Mutating a minibinder against a leucine-rich repeat protein

The starting design is a 77-residue minibinder that lays its third helix across a leucine-rich repeat domain-containing protein from Longimicrobium terrae. All structures and effects on binding described here are computed predictions, not laboratory measurements.

Target sequence: MDPDEFGGTLVRISGLDEAAALSPDTEGVFVSAPSEALFATLAARLPGLRHIITDGNTGGVTDAAVAHLAALGSLETLDLEWSAITDASLAVLAGLPALQWVDLGSVAAVTAEGLNALRAARPNLEIET

Starting binder: SISYYYRVLEFPEEALENAPLSPEARKEVIEYYKEIAELKKELKKALKEGNKRETMKNMKYIVYYKFRVIDILEASQ

Predicted complex (target, then binder):
């Protein structure tokens, strides 16, 4: 895939007002400083969303935030690098039917045991660590 | 479609140096461009090898750095 084509599919957002204004055909987002409220808004308004990439300022992304993503049946790529999730969120990720790639790099509260369980549950899921 | 600034990052370094940037901002943009060029080399290798994990990793960082450059260019106007 061409990186310019991929980047062109991402709408840049940094808050609830921008998330609320997204076109219904939005395929992907690039999110600055994501939060639980922002993820809840995306999941509620864009159930067909395919891509969530973040700016790595993800300290506000907890297990509660990831729980909202369970409804995103079309989600293919998910960037949770530097987030505050735990192994509890990995069960949610395992249940995302379209998920192909997830970035869990620098997620301090995710354990090697949790990652091994996720890999076993989703052998075709590409996991960045 | 791809924005003007997003497309500008594909041009030679010479064209980028004509942007109205402070010396500090210009140095930062040049360094991001160098990172993007290296990531594109790694992306090409990952695509050739069928390495889906590395493909998406490089795509993510290319997008990140391109948006950082766009922020700098927009702030300079």
């Amino acid at each position: 895939m061409d990186p310019d084509e991929f980047g062109g599919t991402l709408v840049r957002i940094s808050g609830l007002d921008e998330a609320a204004a997204l076109s219904p055909d939005t395929e992907g987002v690039f999110v600055s400083a994501p939060s639980e409220a922002l993820f809840a808004t995306l999941a509620a308004r864009l159930p067909g969303l395919r891509h969530i990439i973040t700016d790595g300022n993800t300290g506000g992304v907890t297990d509660a935030a990831v729980a909202h993503l369970a409804a995103l049946g079309s989600l293919e790529t998910l960037d949770l690098e530097w987030s505050a999730i735990t192994d509890a969120s990995l069960a949610v990720l395992a249940g995302l039917p379209a998920l192909q790639w997830v970035d869990l790099g620098s997620v301090a509260a995710v354990t090697a045991e949790g990652l091994n369980a996720l890999r076993a549950a989703r052998p075709n899921l590409e996991i960045e660590t | 479609s791809i924005s003007y600034y997003y497309r500008v990052l594909e041009f030679p370094e010479e064209a980028l140096e004509n942007a109205p940037l402070s010396p500090e901002a210009r140095k930062e943009v040049i360094e991001y461009y160098k990172e993007i060029a290296e990531l594109k080399k790694e992306l090409k290798k990952a695509l050739k090898e069928g390495n889906k994990r590395e493909t998406m990793k490089n795509m993510k960082y290319i997008v990140y750095y391109k948006f950082r450059v766009i922020d700098i260019l927009e702030a300079s106007q």

At one end of that helix, binder Arg53 and Lys57 pair with target Glu128. In the middle, binder Lys60 meets target Asp79, Glu81 and Asp103, while binder Met56, Met59 and Val63 gather around target Phe6. Farther along, binder Phe67 rests on target Arg12 and Phe30. Each variant mutates the best binder so far, called the parent sequence.

The first variant changes glutamate 10 to tyrosine, lysine 57 to proline, lysine 60 to asparagine and tyrosine 61 to histidine. Glu10 lies in a loop near target Asp4, both lysines form salt bridges, and Tyr61 hydrogen-bonds to target Glu81. This is predicted to be a far weaker binder than the parent sequence. No reliable pose emerges, plausibly because proline disrupts the helix while two complementary charges disappear.

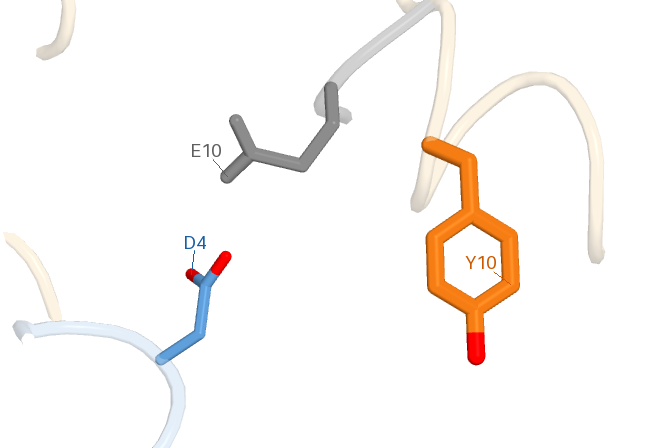
Glutamate 10 to tyrosine near target Asp4, overlaid on the earlier pose, with the old side chain gray, the new orange and target residues blue. Only one of the repeated predictions is pictured each time, with dashes for its possible hydrogen bonds; the text goes by what most predictions agree on, which may be fewer bonds.

Next come methionine 56 to valine, methionine 59 to valine and tyrosine 64 to lysine. The methionines flank target Phe6, and Tyr64 lies against target Phe30 and Asp55. The computed verdict is neutral, and the parent sequence stays. Both valines still reach target Phe6, and Lys64 keeps the tyrosine's partners while hydrogen-bonding to the backbone of target Asp55, which may explain the tolerance.

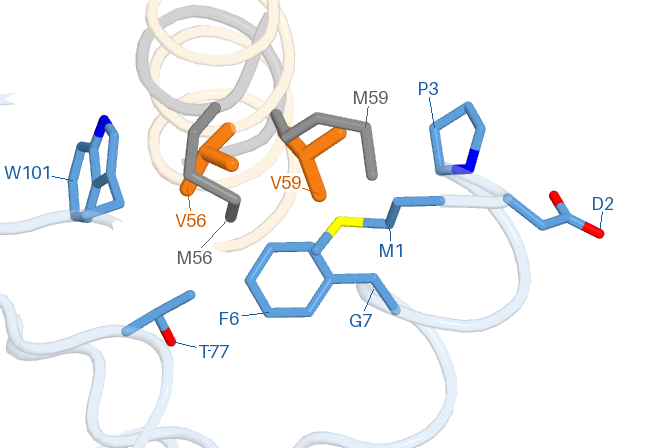
Methionines 56 and 59 to valine, near target Pro3, Phe6 and Trp101.

Lysine 57 to serine, lysine 60 to arginine and tyrosine 64 to glutamate alter three residues that touch target carboxylates. They are predicted to leave a much poorer binder. Its placement is uncertain, so contacts cannot explain this, though Glu64 might repel target Asp55.

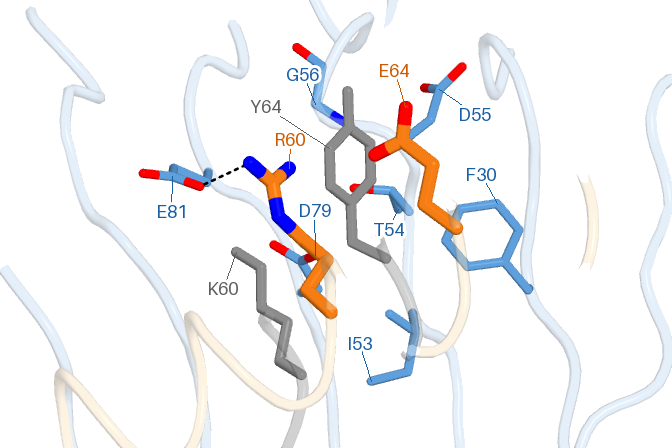
Lysine 60 to arginine and tyrosine 64 to glutamate, near target Phe30, Asp55, Asp79 and Glu81.

Another variant combines isoleucine 2 to leucine, leucine 9 to glutamate, lysine 44 to glutamate and phenylalanine 67 to tyrosine. Ile2 touches target Asp4 and Phe67 covers target Arg12 and Phe30; the others have no lasting contact. Predicted binding improves, and all four mutations enter the parent sequence. Tyr67 keeps the same partners and Leu2 lets go of the target, so the contacts offer no clear reason for the gain.

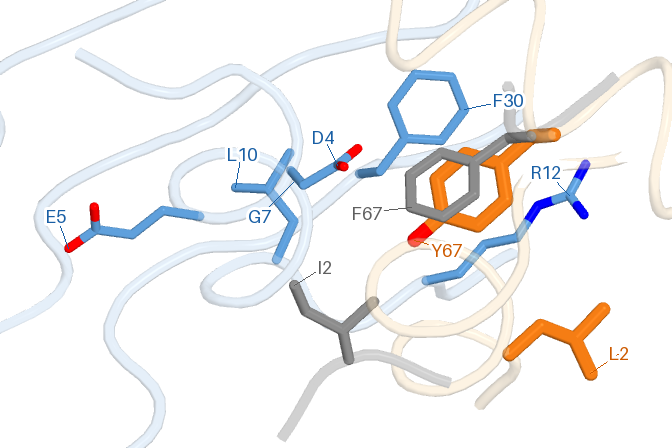
Phenylalanine 67 to tyrosine and isoleucine 2 to leucine, with target Asp4, Arg12 and Phe30.

Now take serine 1 to asparagine, leucine 43 to alanine, valine 63 to alanine and tyrosine 67 to arginine. Ser1 is free, Leu43 in helix 2 touches target Pro3, and Val63 and Tyr67 share target Phe30. This variant is expected to bind far less tightly. Ala63 no longer reaches target Phe6, and Arg67, despite a hydrogen bond to target Ser32, puts positive charge beside target Arg12. Both could contribute.

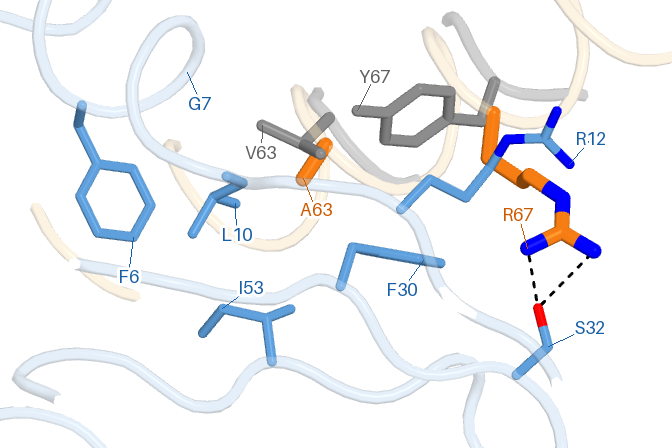
Tyrosine 67 to arginine and valine 63 to alanine, near target Phe6, Arg12, Phe30 and Ser32.

Serine 3 to valine and arginine 7 to phenylalanine accompany tyrosine 67 to glutamine. Ser3 is off the interface, Arg7 grazes target Asp4, and Tyr67 covers target Arg12 and Phe30. The modelled result is a far weaker binder. Gln67 keeps both neighbors but probably covers them less well than a ring, and binder Arg53 loses its backbone hydrogen bond to target Trp101.

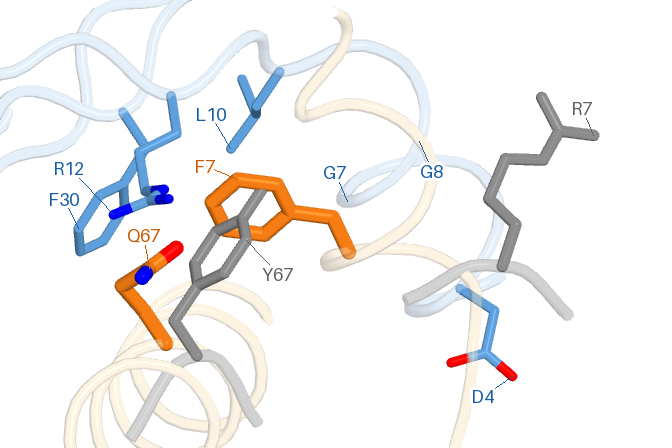
Tyrosine 67 to glutamine and arginine 7 to phenylalanine, with target Asp4, Arg12 and Phe30.

The next mutations are leucine 47 to valine in helix 2, and asparagine 58 to tyrosine and isoleucine 72 to valine in helix 3. Only Leu47 even brushes the target, at Met1. The computed verdict is a gain, and all three are carried forward. None of the new residues makes a persistent contact. Binder Lys60 now touches target Ile53, and binder Glu54 no longer sits near the like charge of target Glu128, so the benefit may be indirect.

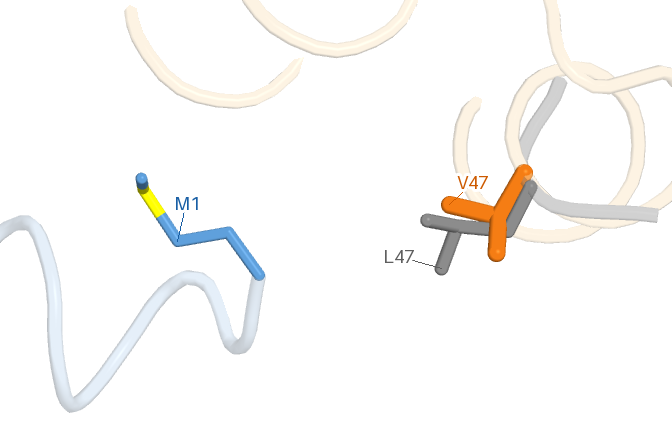
Leucine 47 to valine beside target Met1.

Arginine 53 to tyrosine, methionine 56 to tryptophan, lysine 57 to threonine and tyrosine 67 to methionine follow. The first three sit around target Trp101 and Glu128, the last on target Arg12 and Phe30. Together they are predicted to make a much poorer binder. Hydrogen bonds replace both salt bridges to target Glu128, and the backbone bond to target Trp101 disappears. Extra packing by Trp56 and Met67 apparently cannot compensate.

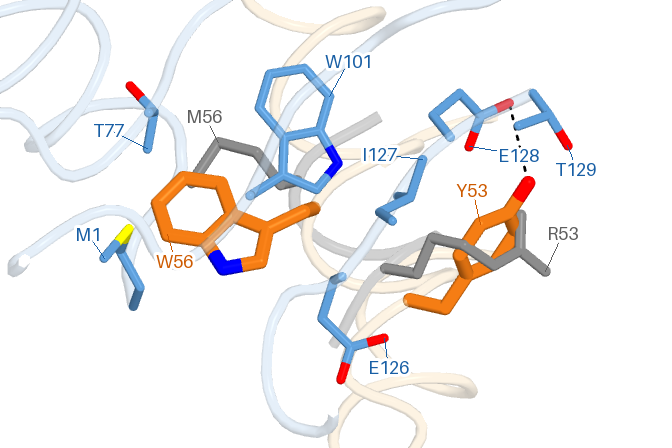
Arginine 53 to tyrosine and methionine 56 to tryptophan, near target Trp101 and Glu128.

Among lysine 27 to arginine, methionine 59 to alanine and arginine 68 to lysine, only the methionine starts on the interface, against target Pro3 and Phe6. Predicted binding is essentially unchanged, and the parent sequence is kept. Binder Ala59 and Thr55 now touch target Met1, perhaps offsetting the lost packing.

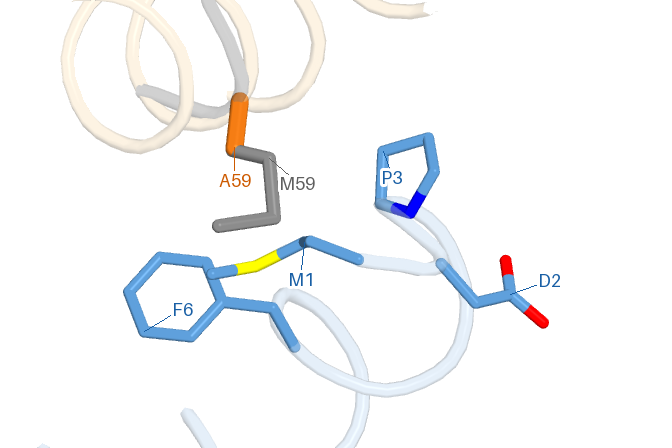
Methionine 59 to alanine, near target Met1, Pro3 and Phe6.

Consider leucine 43 to valine, arginine 53 to asparagine, methionine 59 to isoleucine and aspartate 71 to tryptophan. Leu43 and Met59 share target Pro3, while Arg53 and Asp71 pair with target Glu128 and Arg12, respectively. By prediction, this variant may well bind less tightly. Both new aliphatic residues still touch target Pro3, but Asn53 trades its salt bridge for hydrogen bonds and Trp71 finds no partner. The lost pairs are likely contributors, although binder Glu74 picks up target Arg12.

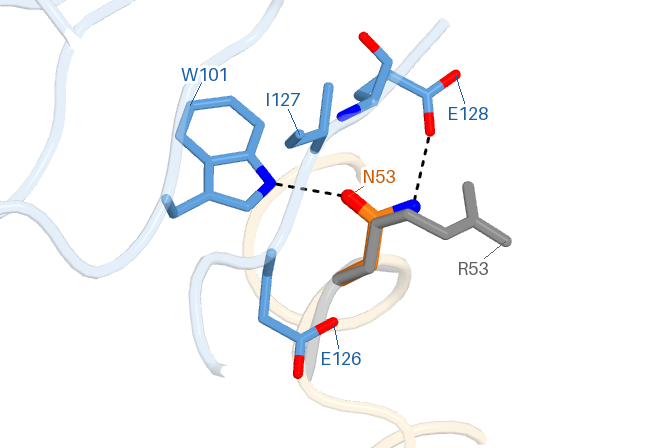
Arginine 53 to asparagine, near target Trp101 and Glu128.

Leucine 43 to isoleucine, arginine 53 to tyrosine and lysine 57 to arginine change one neighbor of target Pro3 and both partners of target Glu128. The variant is a weaker binder in the model. Ile43 holds its contact and Arg57 pairs with target Asp103, but Tyr53 only skims target Gln100 and Trp101. Leaving target Glu128 without a salt bridge probably matters.

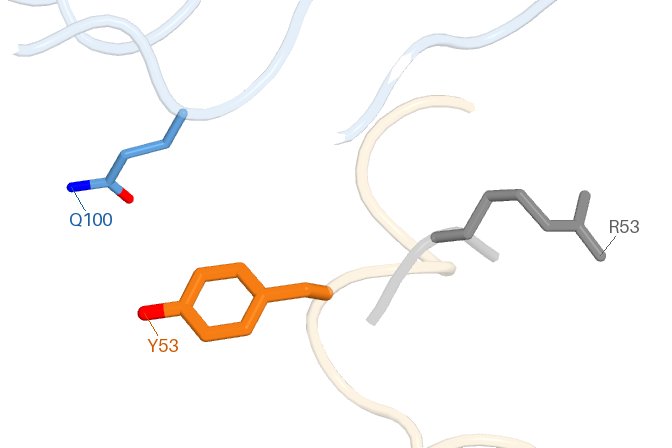
Arginine 53 to tyrosine near target Gln100, with the old binder overlaid on the new pose.

Then come leucine 43 to phenylalanine, lysine 52 to aspartate and tyrosine 67 to phenylalanine. The old residues touch, in turn, target Pro3, Glu126, and Arg12 with Phe30. The predicted verdict is neutral, and none is adopted. Phe43 and Phe67 retain those contacts, the latter adding target Leu10, which suggests the tyrosine hydroxyl is dispensable. Asp52 sits beside acidic target Glu126 without an evident net cost.

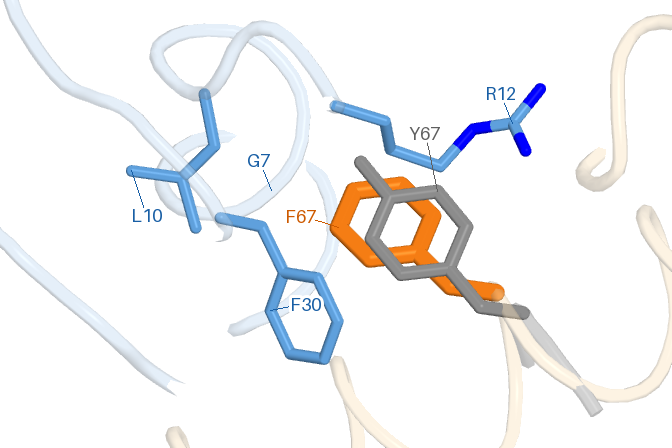
Tyrosine 67 to phenylalanine, near target Leu10, Arg12 and Phe30.

Leucine 43 to phenylalanine returns with arginine 53 to glutamine, methionine 59 to aspartate and valine 63 to phenylalanine. These positions contact target Pro3, Glu128, Phe6 and Phe30, respectively. The set is predicted to leave a far poorer binder. The pose shifts, Gln53 makes no salt bridge, and Asp59 hardly reaches target Phe6. A carboxylate probably suits that nonpolar patch badly, and Phe63, now touching target Leu10, may be too bulky.

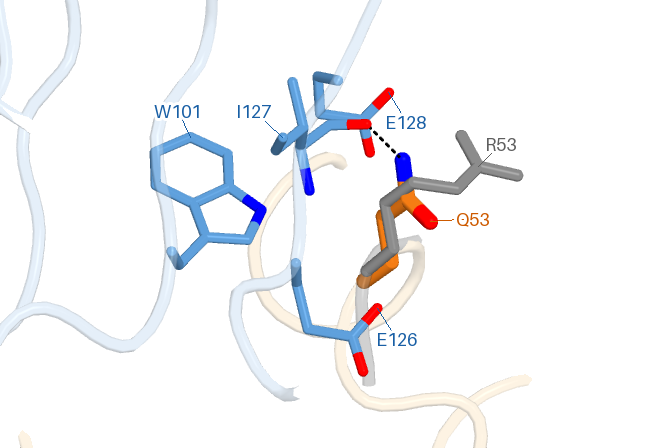
Arginine 53 to glutamine, near target Glu126, Ile127 and Glu128.

Another combination is arginine 53 to tyrosine, methionine 56 to phenylalanine, tyrosine 61 to serine and aspartate 71 to serine. Their target partners include Glu128, Trp101, Glu81 and Arg12, in that order. Computed binding deteriorates sharply. There is no dependable pose to inspect, but removing polar contacts all along the helix is a reasonable suspect.

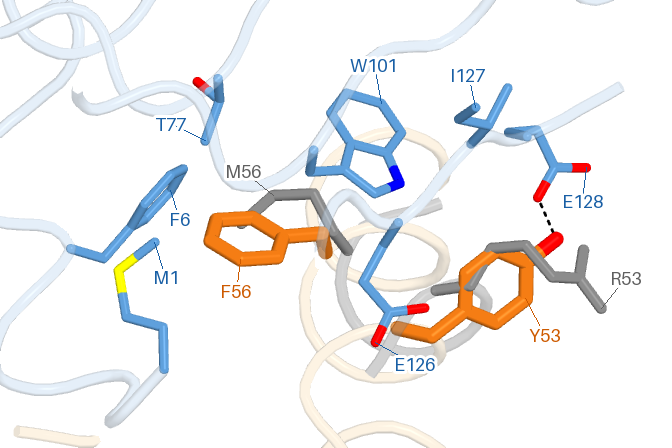
Arginine 53 to tyrosine and methionine 56 to phenylalanine, with target Phe6, Trp101 and Glu128.

Glutamate 9 to leucine and alanine 19 to phenylalanine, both in loops off the interface, join methionine 59 to lysine over target Pro3 and Phe6. This variant is expected to bind less tightly. Lys59 hydrogen-bonds to the backbone of target Glu5, the binder shifts, and its Lys57 loses the salt bridge to target Glu128. Charge at position 59 may again be unsettling the fit.

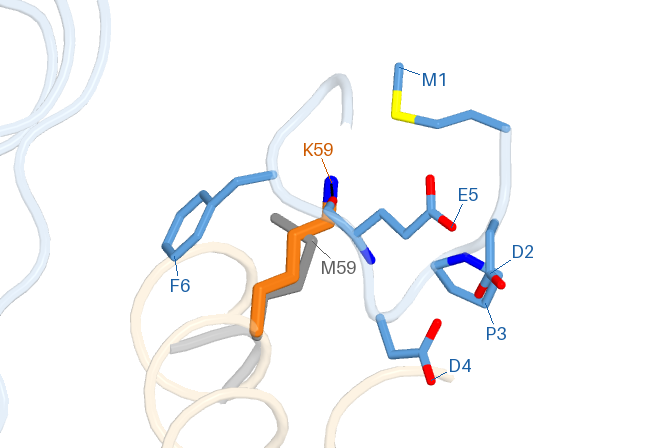
Methionine 59 to lysine, near target Pro3, Glu5 and Phe6.

Lysine 52 to histidine, arginine 53 to asparagine, lysine 60 to arginine and valine 63 to isoleucine alter contacts with target Glu126, Glu128, the three central carboxylates and Phe30, respectively. The prediction is a far weaker binder. In a shifted pose, Arg60 keeps target Asp79 and Glu81 but misses Asp103, and Asn53 forms no salt bridge. Arginine may fit the acidic cluster less well than lysine, though its effect is not isolated.

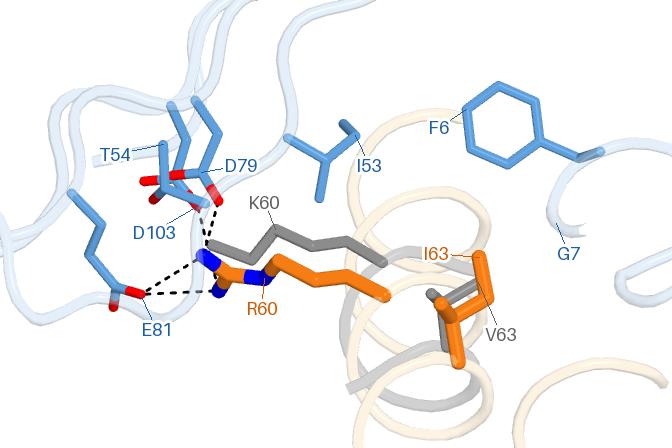
Lysine 60 to arginine and valine 63 to isoleucine, near target Phe6, Asp79, Glu81 and Asp103.

Leucine 43 to valine, lysine 57 to tyrosine and methionine 59 to alanine replace two neighbors of target Pro3 and one salt-bridge partner of target Glu128. The computed verdict is neutral, so the parent sequence stands. Val43 keeps its contact, Ala59 touches target Met1, and Tyr57 rests on target Glu128. The salt bridge may be expendable because binder Arg53 supplies another, or because binder Lys40 now pairs with target Asp4.

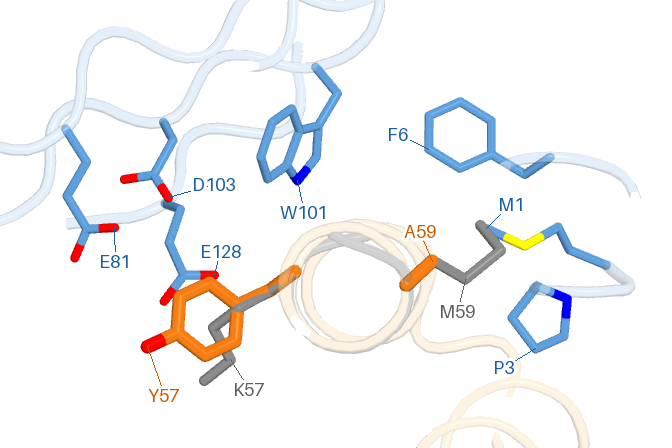
Methionine 59 to alanine and lysine 57 to tyrosine, near target Met1, Phe6 and Glu128.

The best design overall carries Leu2, Glu9, Glu44 and Tyr67 from the first accepted variant, and Val47, Tyr58 and Val72 from the second. It is predicted to bind better than the start, with a confidently modelled interface.

Final binder: SLSYYYRVEEFPEEALENAPLSPEARKEVIEYYKEIAELKKELEKAVKEGNKRETMKYMKYIVYYKYRVIDVLEASQ

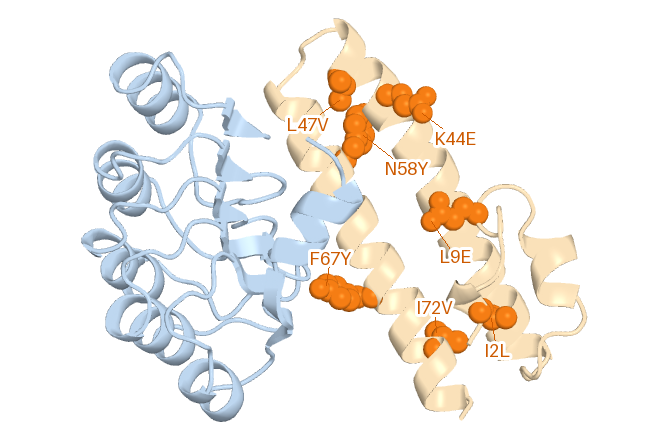
The final complex, with the target pale blue, the binder pale orange and side chains that differ from the start as orange spheres.

The predictions favor a helix that brings positive charge to the target's acidic residues and nonpolar side chains to its Phe6 and Phe30. Because mutations came in groups, each preference is an inference. The strongest cases in the binder are Arg53 against target Glu128 and Trp101, Lys60 among target Asp79, Glu81 and Asp103, and Val63 on target Phe30: every variant replacing any of them fares worse. Position 67 appears to want tyrosine or phenylalanine over target Arg12 and Phe30. Binder Tyr61 and Asp71 seem worth keeping, on thinner evidence.

There is more freedom at binder position 43, which accepts valine or phenylalanine, and at 59, which accepts valine or alanine. Valine at 56, tyrosine at 57 and lysine at 64 also appear in neutral variants. The predictions argue against charge at 59, large aromatics at 56, glutamate at 64, nonaromatic residues at 67 and proline within the binding helix.